Designing a minibinder for a DUF3515 domain-containing protein

How does a small protein grip a surface made mostly of loops? This site, on a DUF3515 domain-containing protein from Actinomycetota, mixes prolines, glycines and nonpolar side chains with polar backbone groups. A binder has to cover the greasy parts without burying polar atoms that then lack a partner.

The target sequence is: MGRWRTVLTFAAVAMMTLSACAPTVRLQPAPEANAVECANMMVRLPDSIGELERRSVDAQSTAAYGDPTAVIVRCGLPRPGPSTLPCATVDGVDWLIDDGDQPRFVFLSYGLAPATEVIVDSDRVSGTEALQALSGAVASQSAPVGACLGAEDVFSE

The starting binder, 66 residues long, is: GRTIRVRYLSKEGGVRWRIVPISDEAYDRLYRLRDSTEFQLFLMRIAEALFNDDDAEIERILAEIP

A model of the two together, with the target as the first chain:
Amino acid sequence: MGRWRTVLTFAAVAMMTLSACAPTVRLQPAPEANAVECANMMVRLPDSIGELERRSVDAQSTAAYGDPTAVIVRCGLPRPGPSTLPCATVDGVDWLIDDGDQPRFVFLSYGLAPATEVIVDSDRVSGTEALQALSGAVASQSAPVGACLGAEDVFSE
Amino acid sequence: GRTIRVRYLSKEGGVRWRIVPISDEAYDRLYRLRDSTEFQLFLMRIAEALFNDDDAEIERILAEIP
């Protein structure tokens, strides 16, 4: 048993431990990713969504959860205008819902500038659970400048 | 009367309500559409015009109701 075999054994073990980190998720920053409002949101994002752990990313004002990636967050999109897309309120944030590419759901915050996009793989986590985990951070970014509306109060006279 | 009540955000802060006069025909049409995404779009457009103090846009939106 030469000292050379012992050195090779330690080097092999050290290399395996160095490769234990999850790979970085490659993302694209939104046009206004450098906005202070996005920084306000980003510092309040959770470390996990249920069992989905937050991942390292390579784009400003983005986040990813799960391996393989199940939830993507991007802050800095243009605020959407009025829309026929379904709108739902989750913990005080209004979300436009694009379900046209299921099981992939795209949620876009309405009434906040800049907007935040949340992309969910609904085979991995429900859109409701993902938005409940994220809406507190998103709500903290800025004062709203719009809201989704319904009929409930319109015809009361 | 023929009015609707629109909730909007004020630039001065907070939620405000505006009473918007409309015709009998417009009221009946909006009421029939009240569960539609087209009605959601109408409300969101009016509320944004109110936020921007854009009376001309409000008039354009109301004129689009046949």

Every structure and outcome here is computational, decided by prediction and never by an assay. Each round makes several swaps in the parent, meaning the best design so far, and compares the variant with it. Swaps are always in the binder, and residues numbered above 66 always belong to the target.

Round 1. Is binding to the target diminished in the R5I, W17S, M44F variant? Result: yes, predicted binding is diminished, and the starting design stays. In the parent, strand residue R5 makes a backbone hydrogen bond with target V154, W17 rests on D153, and helix residue M44 lies against P82 and Y110. The variant has no reliable pose, so we cannot tell which swap is responsible.

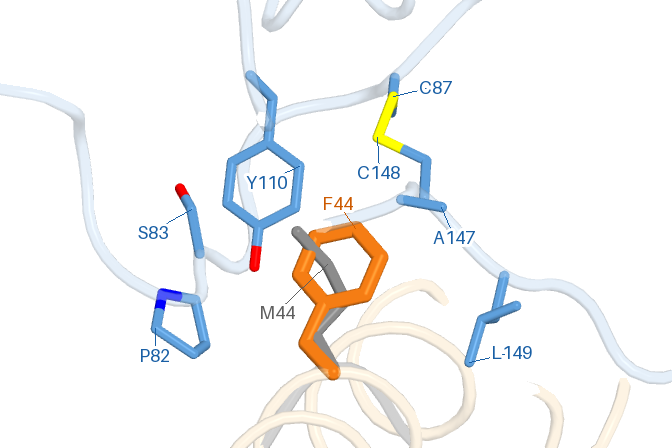
M44F, overlaid on the parent's pose, near target P82, Y110 and C148, with the old side chain gray, the new one orange and target residues blue. These views use one predicted model apiece and draw its polar contacts as dashes; the text goes by what most predictions agree on, which may be fewer bonds.

Round 2. Would ordering D35E, Q40N, M44Q give us a better binder? Result: yes, a better binder is predicted, and it becomes the parent. Loop position 35 has no lasting target contact either way. In helix 2, Q40 bonds to the backbone of target S83 and L85, whereas the shorter N40 only grazes A151. Q44 keeps methionine's contact with P82 and trades Y110 for C148. An amide may suit this backbone-rich spot, but the contacts do not clearly explain the gain.

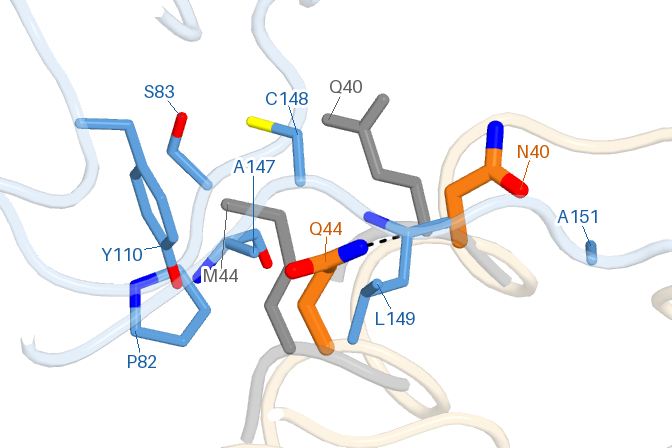
M44Q and Q40N near target P82, S83, C148 and A151.

Round 3. What is the call on F39L with F51L: keep, cut or indifferent? Result: cut; predicted binding worsens. Both sit in helix 2. F39 covers target A151, V154 and F155, and leucine no longer reaches V154. L51 extends from V145 to G146 and A147, while binder R7 gains a hydrogen bond to T89 and a salt bridge to D94. These additions may not make up for the missing rings.

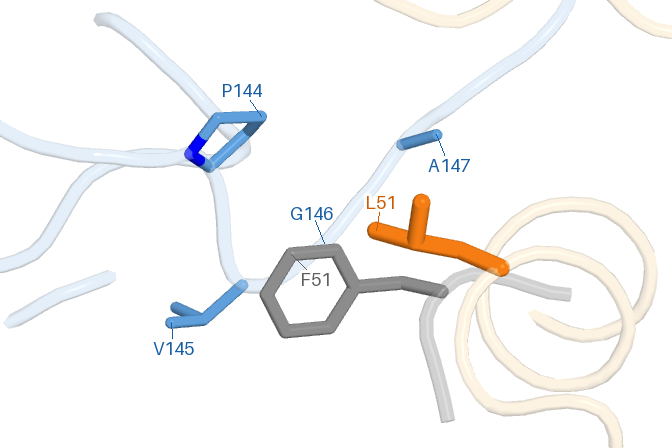
F51L near target V145, G146 and A147, with the parent overlaid on the new pose.

Round 4. Does T37S with L41Y confer improved recognition of the target? Result: no, predicted recognition worsens, so the parent stays. In helix 2, S37 replaces threonine's packing against target T84 with a hydrogen bond to its backbone. Y41 adds T84 to leucine's contacts with P82 and S83. The binder shifts, gaining contacts around C148, G150 and A151, but L9 leaves P144 and E48 loses its bonds to R79 and Y110. Neither swap can be blamed alone.

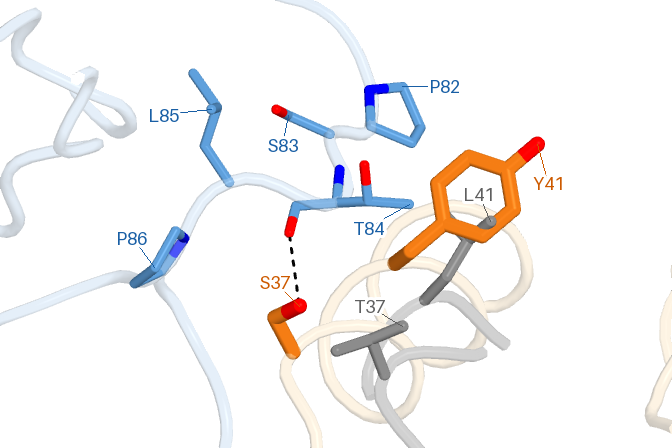
L41Y and T37S near target P82, S83 and T84.

Round 5. Is binding diminished in the L9Q, F39L, F51N variant? Result: yes, it is predicted to be diminished, and the swaps are dropped. On strand 1, Q9 retains leucine's contacts with target P144, V145 and G146. L39 again misses V154, N51 only brushes V145, and binder Q44 picks up Y110. Amides are probably poorer company for a proline and a valine than the nonpolar groups they replace.

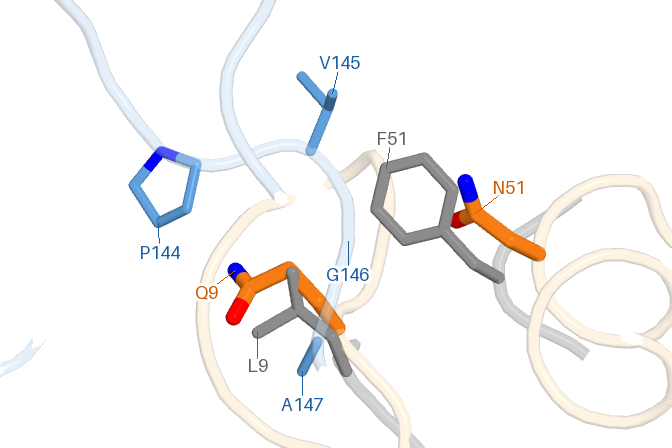
L9Q and F51N near target P144, V145 and G146.

Round 6. Would ordering Y27F, F51A, L62F give us a better binder? Result: no, a far worse one is predicted, so we keep the parent. There, Y27 in helix 1 meets target F155, F51 meets V145, and L62 in helix 3 has no regular target contact. The variant cannot be placed with confidence. Alanine could leave V145 uncovered, or the swaps could disturb the binder's own packing.

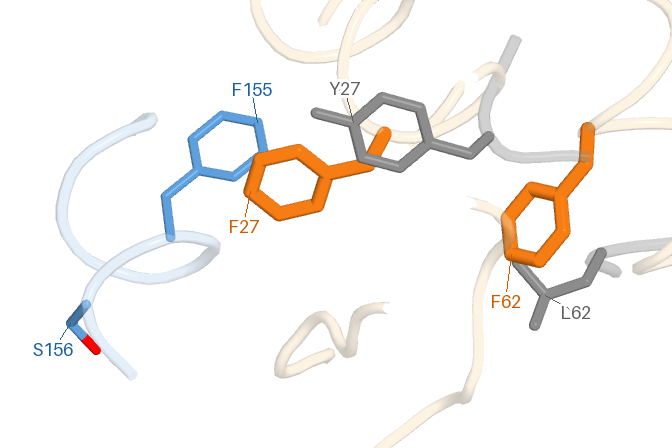
Y27F and L62F, with target F155 and S156.

Round 7. Keep, cut or indifferent on F39K with E48Y? Result: cut; predicted binding worsens sharply. The parent's F39 lies on the nonpolar patch of target A151, V154 and F155. Its E48, further along helix 2, forms a salt bridge with R79, hydrogen-bonds to Y110 and touches P82. No dependable pose emerges for the variant. Putting a charge on the patch and removing one beside R79 are both plausible costs.

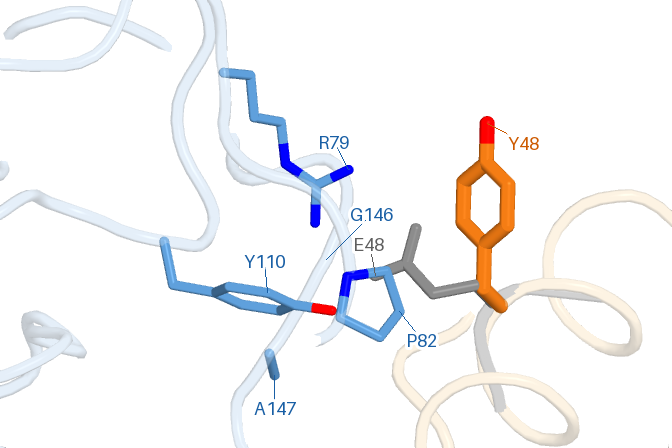
E48Y, overlaid on the parent's pose, near target R79, P82 and Y110.

Round 8. Does the L9Y, Y31R, L43I variant recognize the target better? Result: no, modelled recognition worsens, and the parent stands. Y9 keeps target P144 and V145 but loses G146. R31 still touches F155, though with a charged chain in place of a ring, which may fit less well. In helix 2, I43 holds V154 and exchanges A151 for L149. These modest changes do not single out a cause.

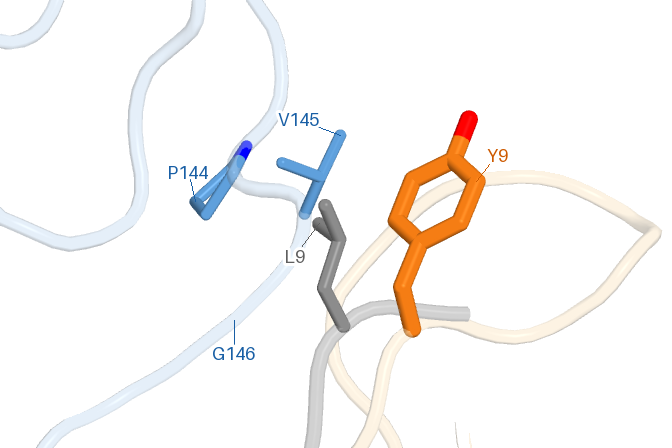
L9Y near target P144, V145 and G146, with the parent overlaid on the new pose.

Round 9. Is binding diminished in the L9I, E48D variant? Result: yes, predicted binding is greatly diminished, so neither swap stays. Both look conservative, yet the variant's placement is unreliable. Isoleucine branches nearer the backbone than L9, which lies along target P144 to G146. Aspartate keeps the charge of E48 but is a carbon shorter, perhaps too short to reach R79 and Y110.

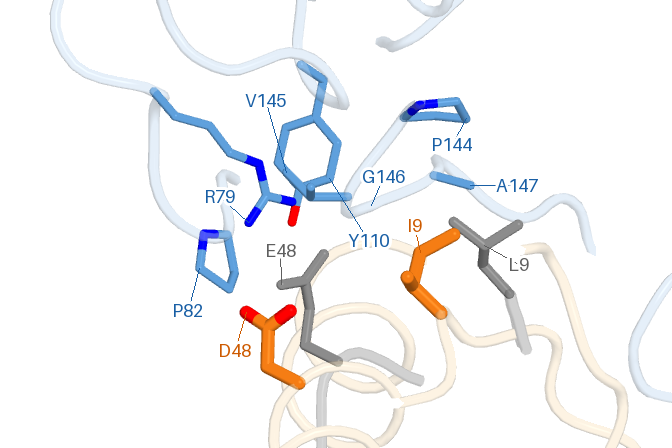
E48D and L9I near target R79, Y110, P144 and V145.

Round 10. Would ordering F39R, L43E, E48Q give us a better binder? Result: no, the prediction is a much worse binder, and we discard it. R39 loses target F155 and only skims A151 and V154. E43 lies against L149 and V154, where L43 met A151 and V154. Neutral Q48 hydrogen-bonds to R79 and the V145 backbone but has no salt bridge, and binder Q44 gains Y110. Charges against nonpolar surface probably cost more to strip of water than they return.

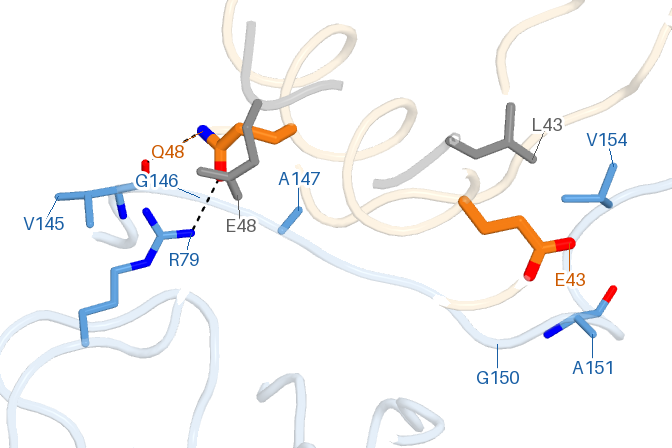
E48Q and L43E near target R79, V145, A151 and V154.

Round 11. Keep, cut or indifferent on R5L, L9H, F39Q? Result: cut; computed binding is far worse, with no trustworthy pose. R5 bonds to target V154 through its backbone, which leucine could in principle also do. The other swaps put more polar groups where L9 meets P144 to G146 and F39 meets A151, V154 and F155. That seems the likelier difficulty.

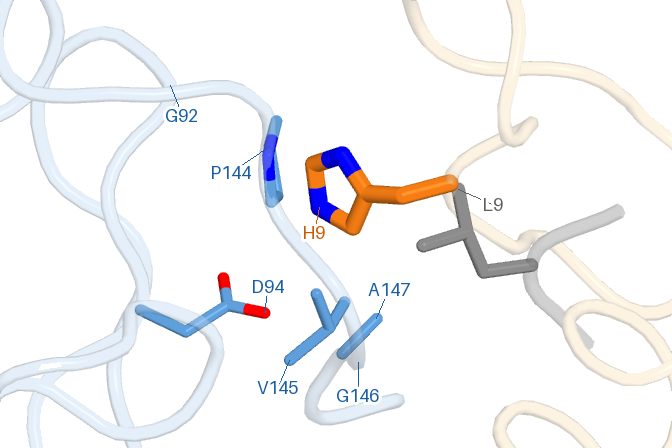
L9H near target P144, V145 and G146.

Round 12. Does R5K, L9Y, Y31P confer improved recognition? Result: no, predicted recognition is much worse, and the parent remains. The variant's pose is too uncertain to read. Lysine preserves the charge of R5, and Y9 still gave a pose in round 8, so suspicion falls on proline. It removes the Y31 ring from target F155 and, lacking a backbone NH, may distort helix 1.

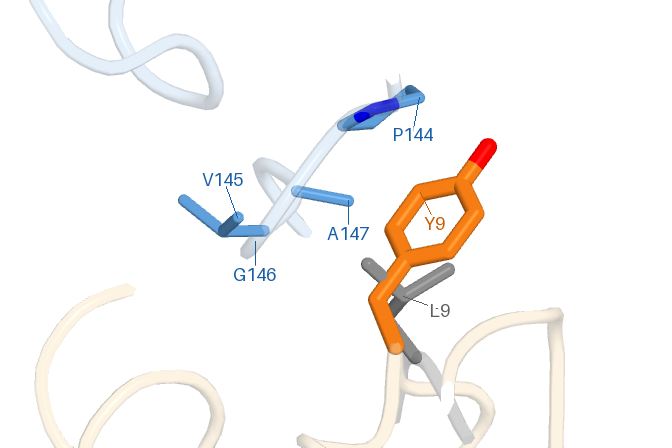
L9Y near target P144, V145, G146 and A147.

Round 13. Is binding diminished in the E48D, F51R variant? Result: yes, heavily so in the prediction, and both swaps are dropped. As in round 9, a variant with D48 has no convincing pose. The shorter acid may miss target R79 and Y110, but arginine also puts a charge where F51 rested on V145, so the effects cannot be separated.

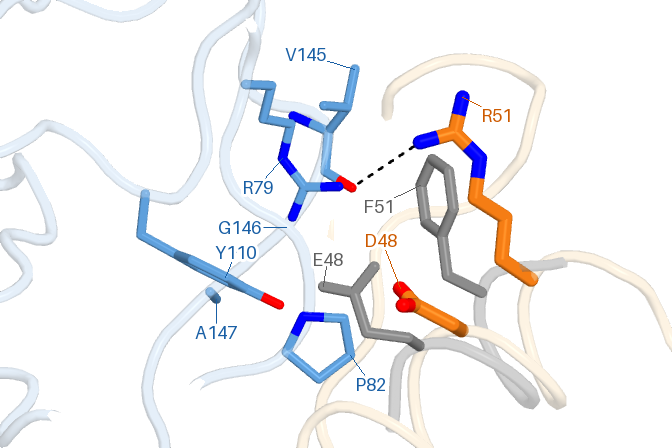
E48D and F51R near target R79, Y110 and V145.

Round 14. Would ordering T37D, Q44M, L50V give us a better binder? Result: no, a far worse binder is expected, and the parent stays. Its T37 touches target T84, Q44 touches P82 and C148, and L50 makes no consistent target contact. The variant has no credible pose. Since the starting design accommodated M44, a new charge beside T84 or a helix-unfriendly valine may also be involved.

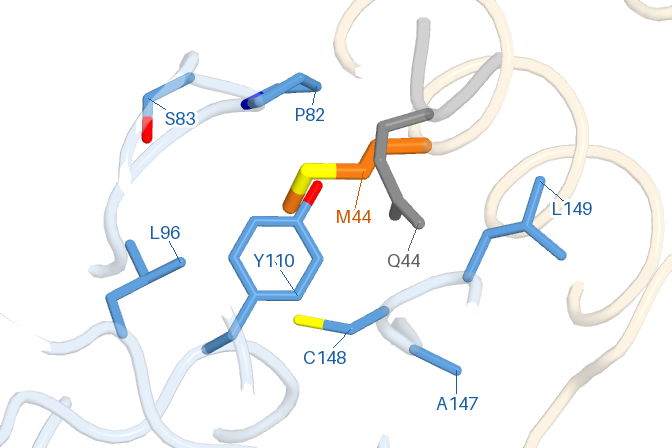
Q44M near target P82, Y110 and C148.

Round 15. Keep, cut or indifferent on W17N, Y31F, E48T? Result: cut; predicted binding falls steeply, and the pose is uncertain. W17, on strand 2, only grazes target E152 and D153 in the parent, and phenylalanine preserves the ring that Y31 offers F155. Threonine lacks the charge and reach that E48 uses at R79, a plausible cost, though losing tryptophan could also unsettle the binder's strands.

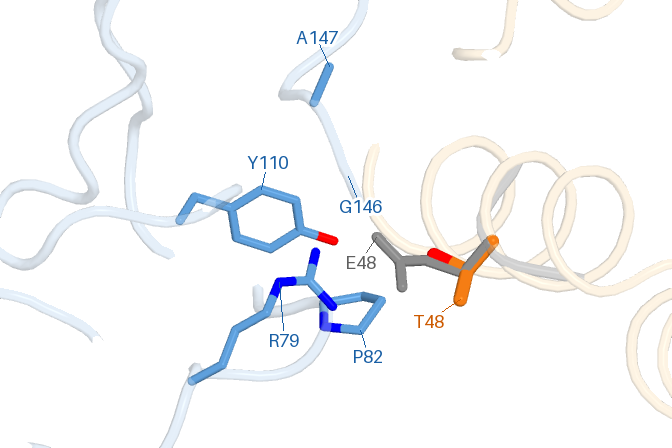
E48T, overlaid on the parent's pose, near target R79, P82 and Y110.

Round 16. Does V15L with L41Y confer improved recognition? Result: yes, predicted recognition improves greatly, and this is the new parent. On strand 2, V15 touched target L149, while the longer L15 covers P144, V145 and G146. Y41 spans P82, S83 and T84. The binder shifts: W17 takes up L149, R34 meets A151, and R5 bonds to the D153 backbone. L9 leaves P144, and E48 loses its bonds to R79 and Y110, so those bonds are dispensable in this pose. Round 4 had Y41 and the same losses, suggesting that its partner swap matters: L15 may fill space that L9 vacates, or S37 may have been harmful.

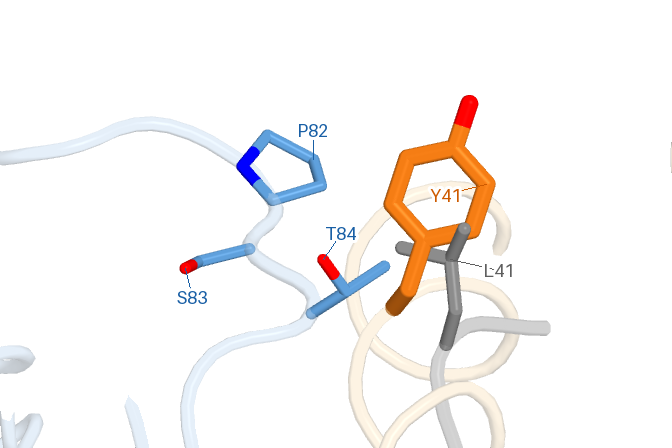
L41Y near target P82, S83 and T84.

Round 17. Is binding diminished in the S10A, V20L, L43I variant? Result: no, predicted binding is enhanced, and all the swaps carry forward. Strand positions 10 and 20 have no stable target contact before or after. I43 meets target L149 and V154, just as leucine does in the parent. R5 loses its bond to D153, and N40 stops packing against L149. The contacts do not explain the gain, and I43 also appeared in the weaker round 8 variant.

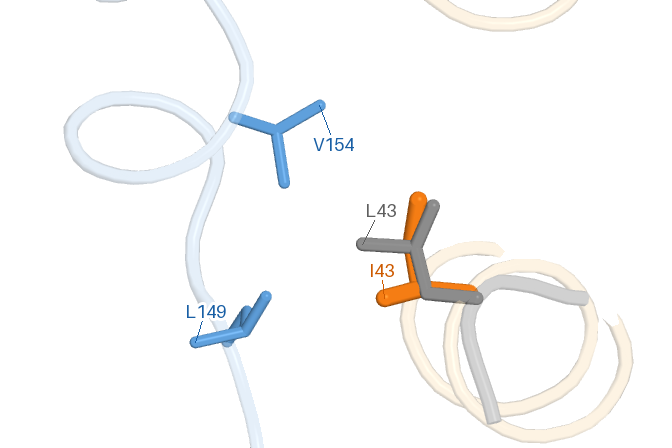
L43I near target L149 and V154.

Round 18. Would ordering I4A, F39A, I43M give us a better binder? Result: no, a much worse one is predicted, so the parent stands. On strand 1, I4 covers target V154 and F155, but alanine hardly reaches V154. A39 gives up the ring's hold on G150, A151, V154 and F155, and M43 trades L149 for A151. The binder shifts, bringing R34 to F155 and N40 to T84, while R5 loses its backbone bond to V154, R7 leaves L149 and L9 leaves V145. Shrinking the nonpolar cluster probably loosens the neighboring strand too.

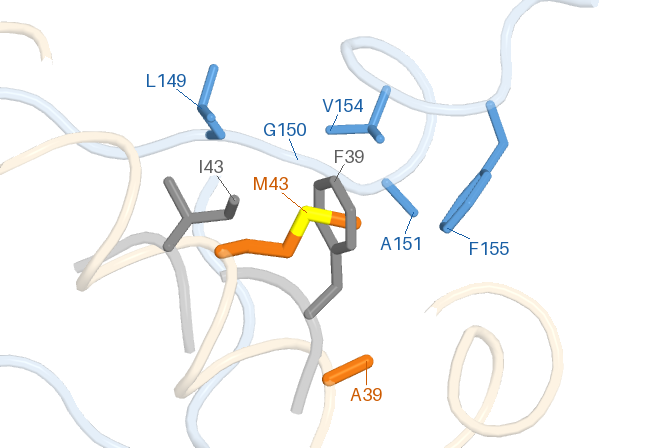
I43M and F39A near target L149, A151, V154 and F155.

The best design comes from round 17 and carries S10A, V15L, V20L, D35E, Q40N, L41Y, L43I and M44Q. It is predicted to bind far better than the start, with a confidently modelled interface.

Its sequence is: GRTIRVRYLAKEGGLRWRILPISDEAYDRLYRLRESTEFNYFIQRIAEALFNDDDAEIERILAEIP

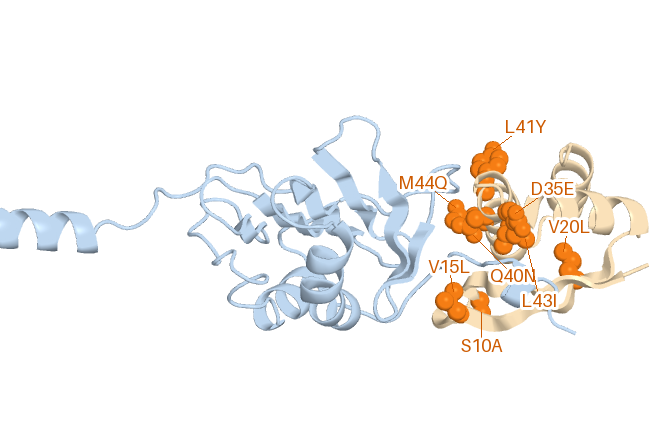
The final complex, with the target pale blue, the binder pale orange and side chains that differ from the start as orange spheres.

So what does this target want? No swap was tested alone, so the lessons are inferences. The predictions favor substantial nonpolar side chains around target L149, V154 and F155: F39 at the center, I4 and I43 beside it, Y27, L30 and Y31 against F155, and W17 on L149. Binder R5 adds a backbone hydrogen bond to V154. Along target P144 to G146, they favor leucines at binder positions 9 and 15.

Across target P82 to P86, the favored design offers Y41, paired with L15, and polar groups that can bond to backbone. T37 bonds to the backbone of T84, and Q44 to that of S83 as well as to Y110. Nearby, N40 bonds to the L149 backbone.

The predictions argue against small or charged residues at binder position 39, an acid at 43 and proline in helix 1. Every variant that replaced L9, F39, E48 or F51 also fared worse, so these are best kept, even though E48 ends up touching only P82 and F51 is absent from the final contacts.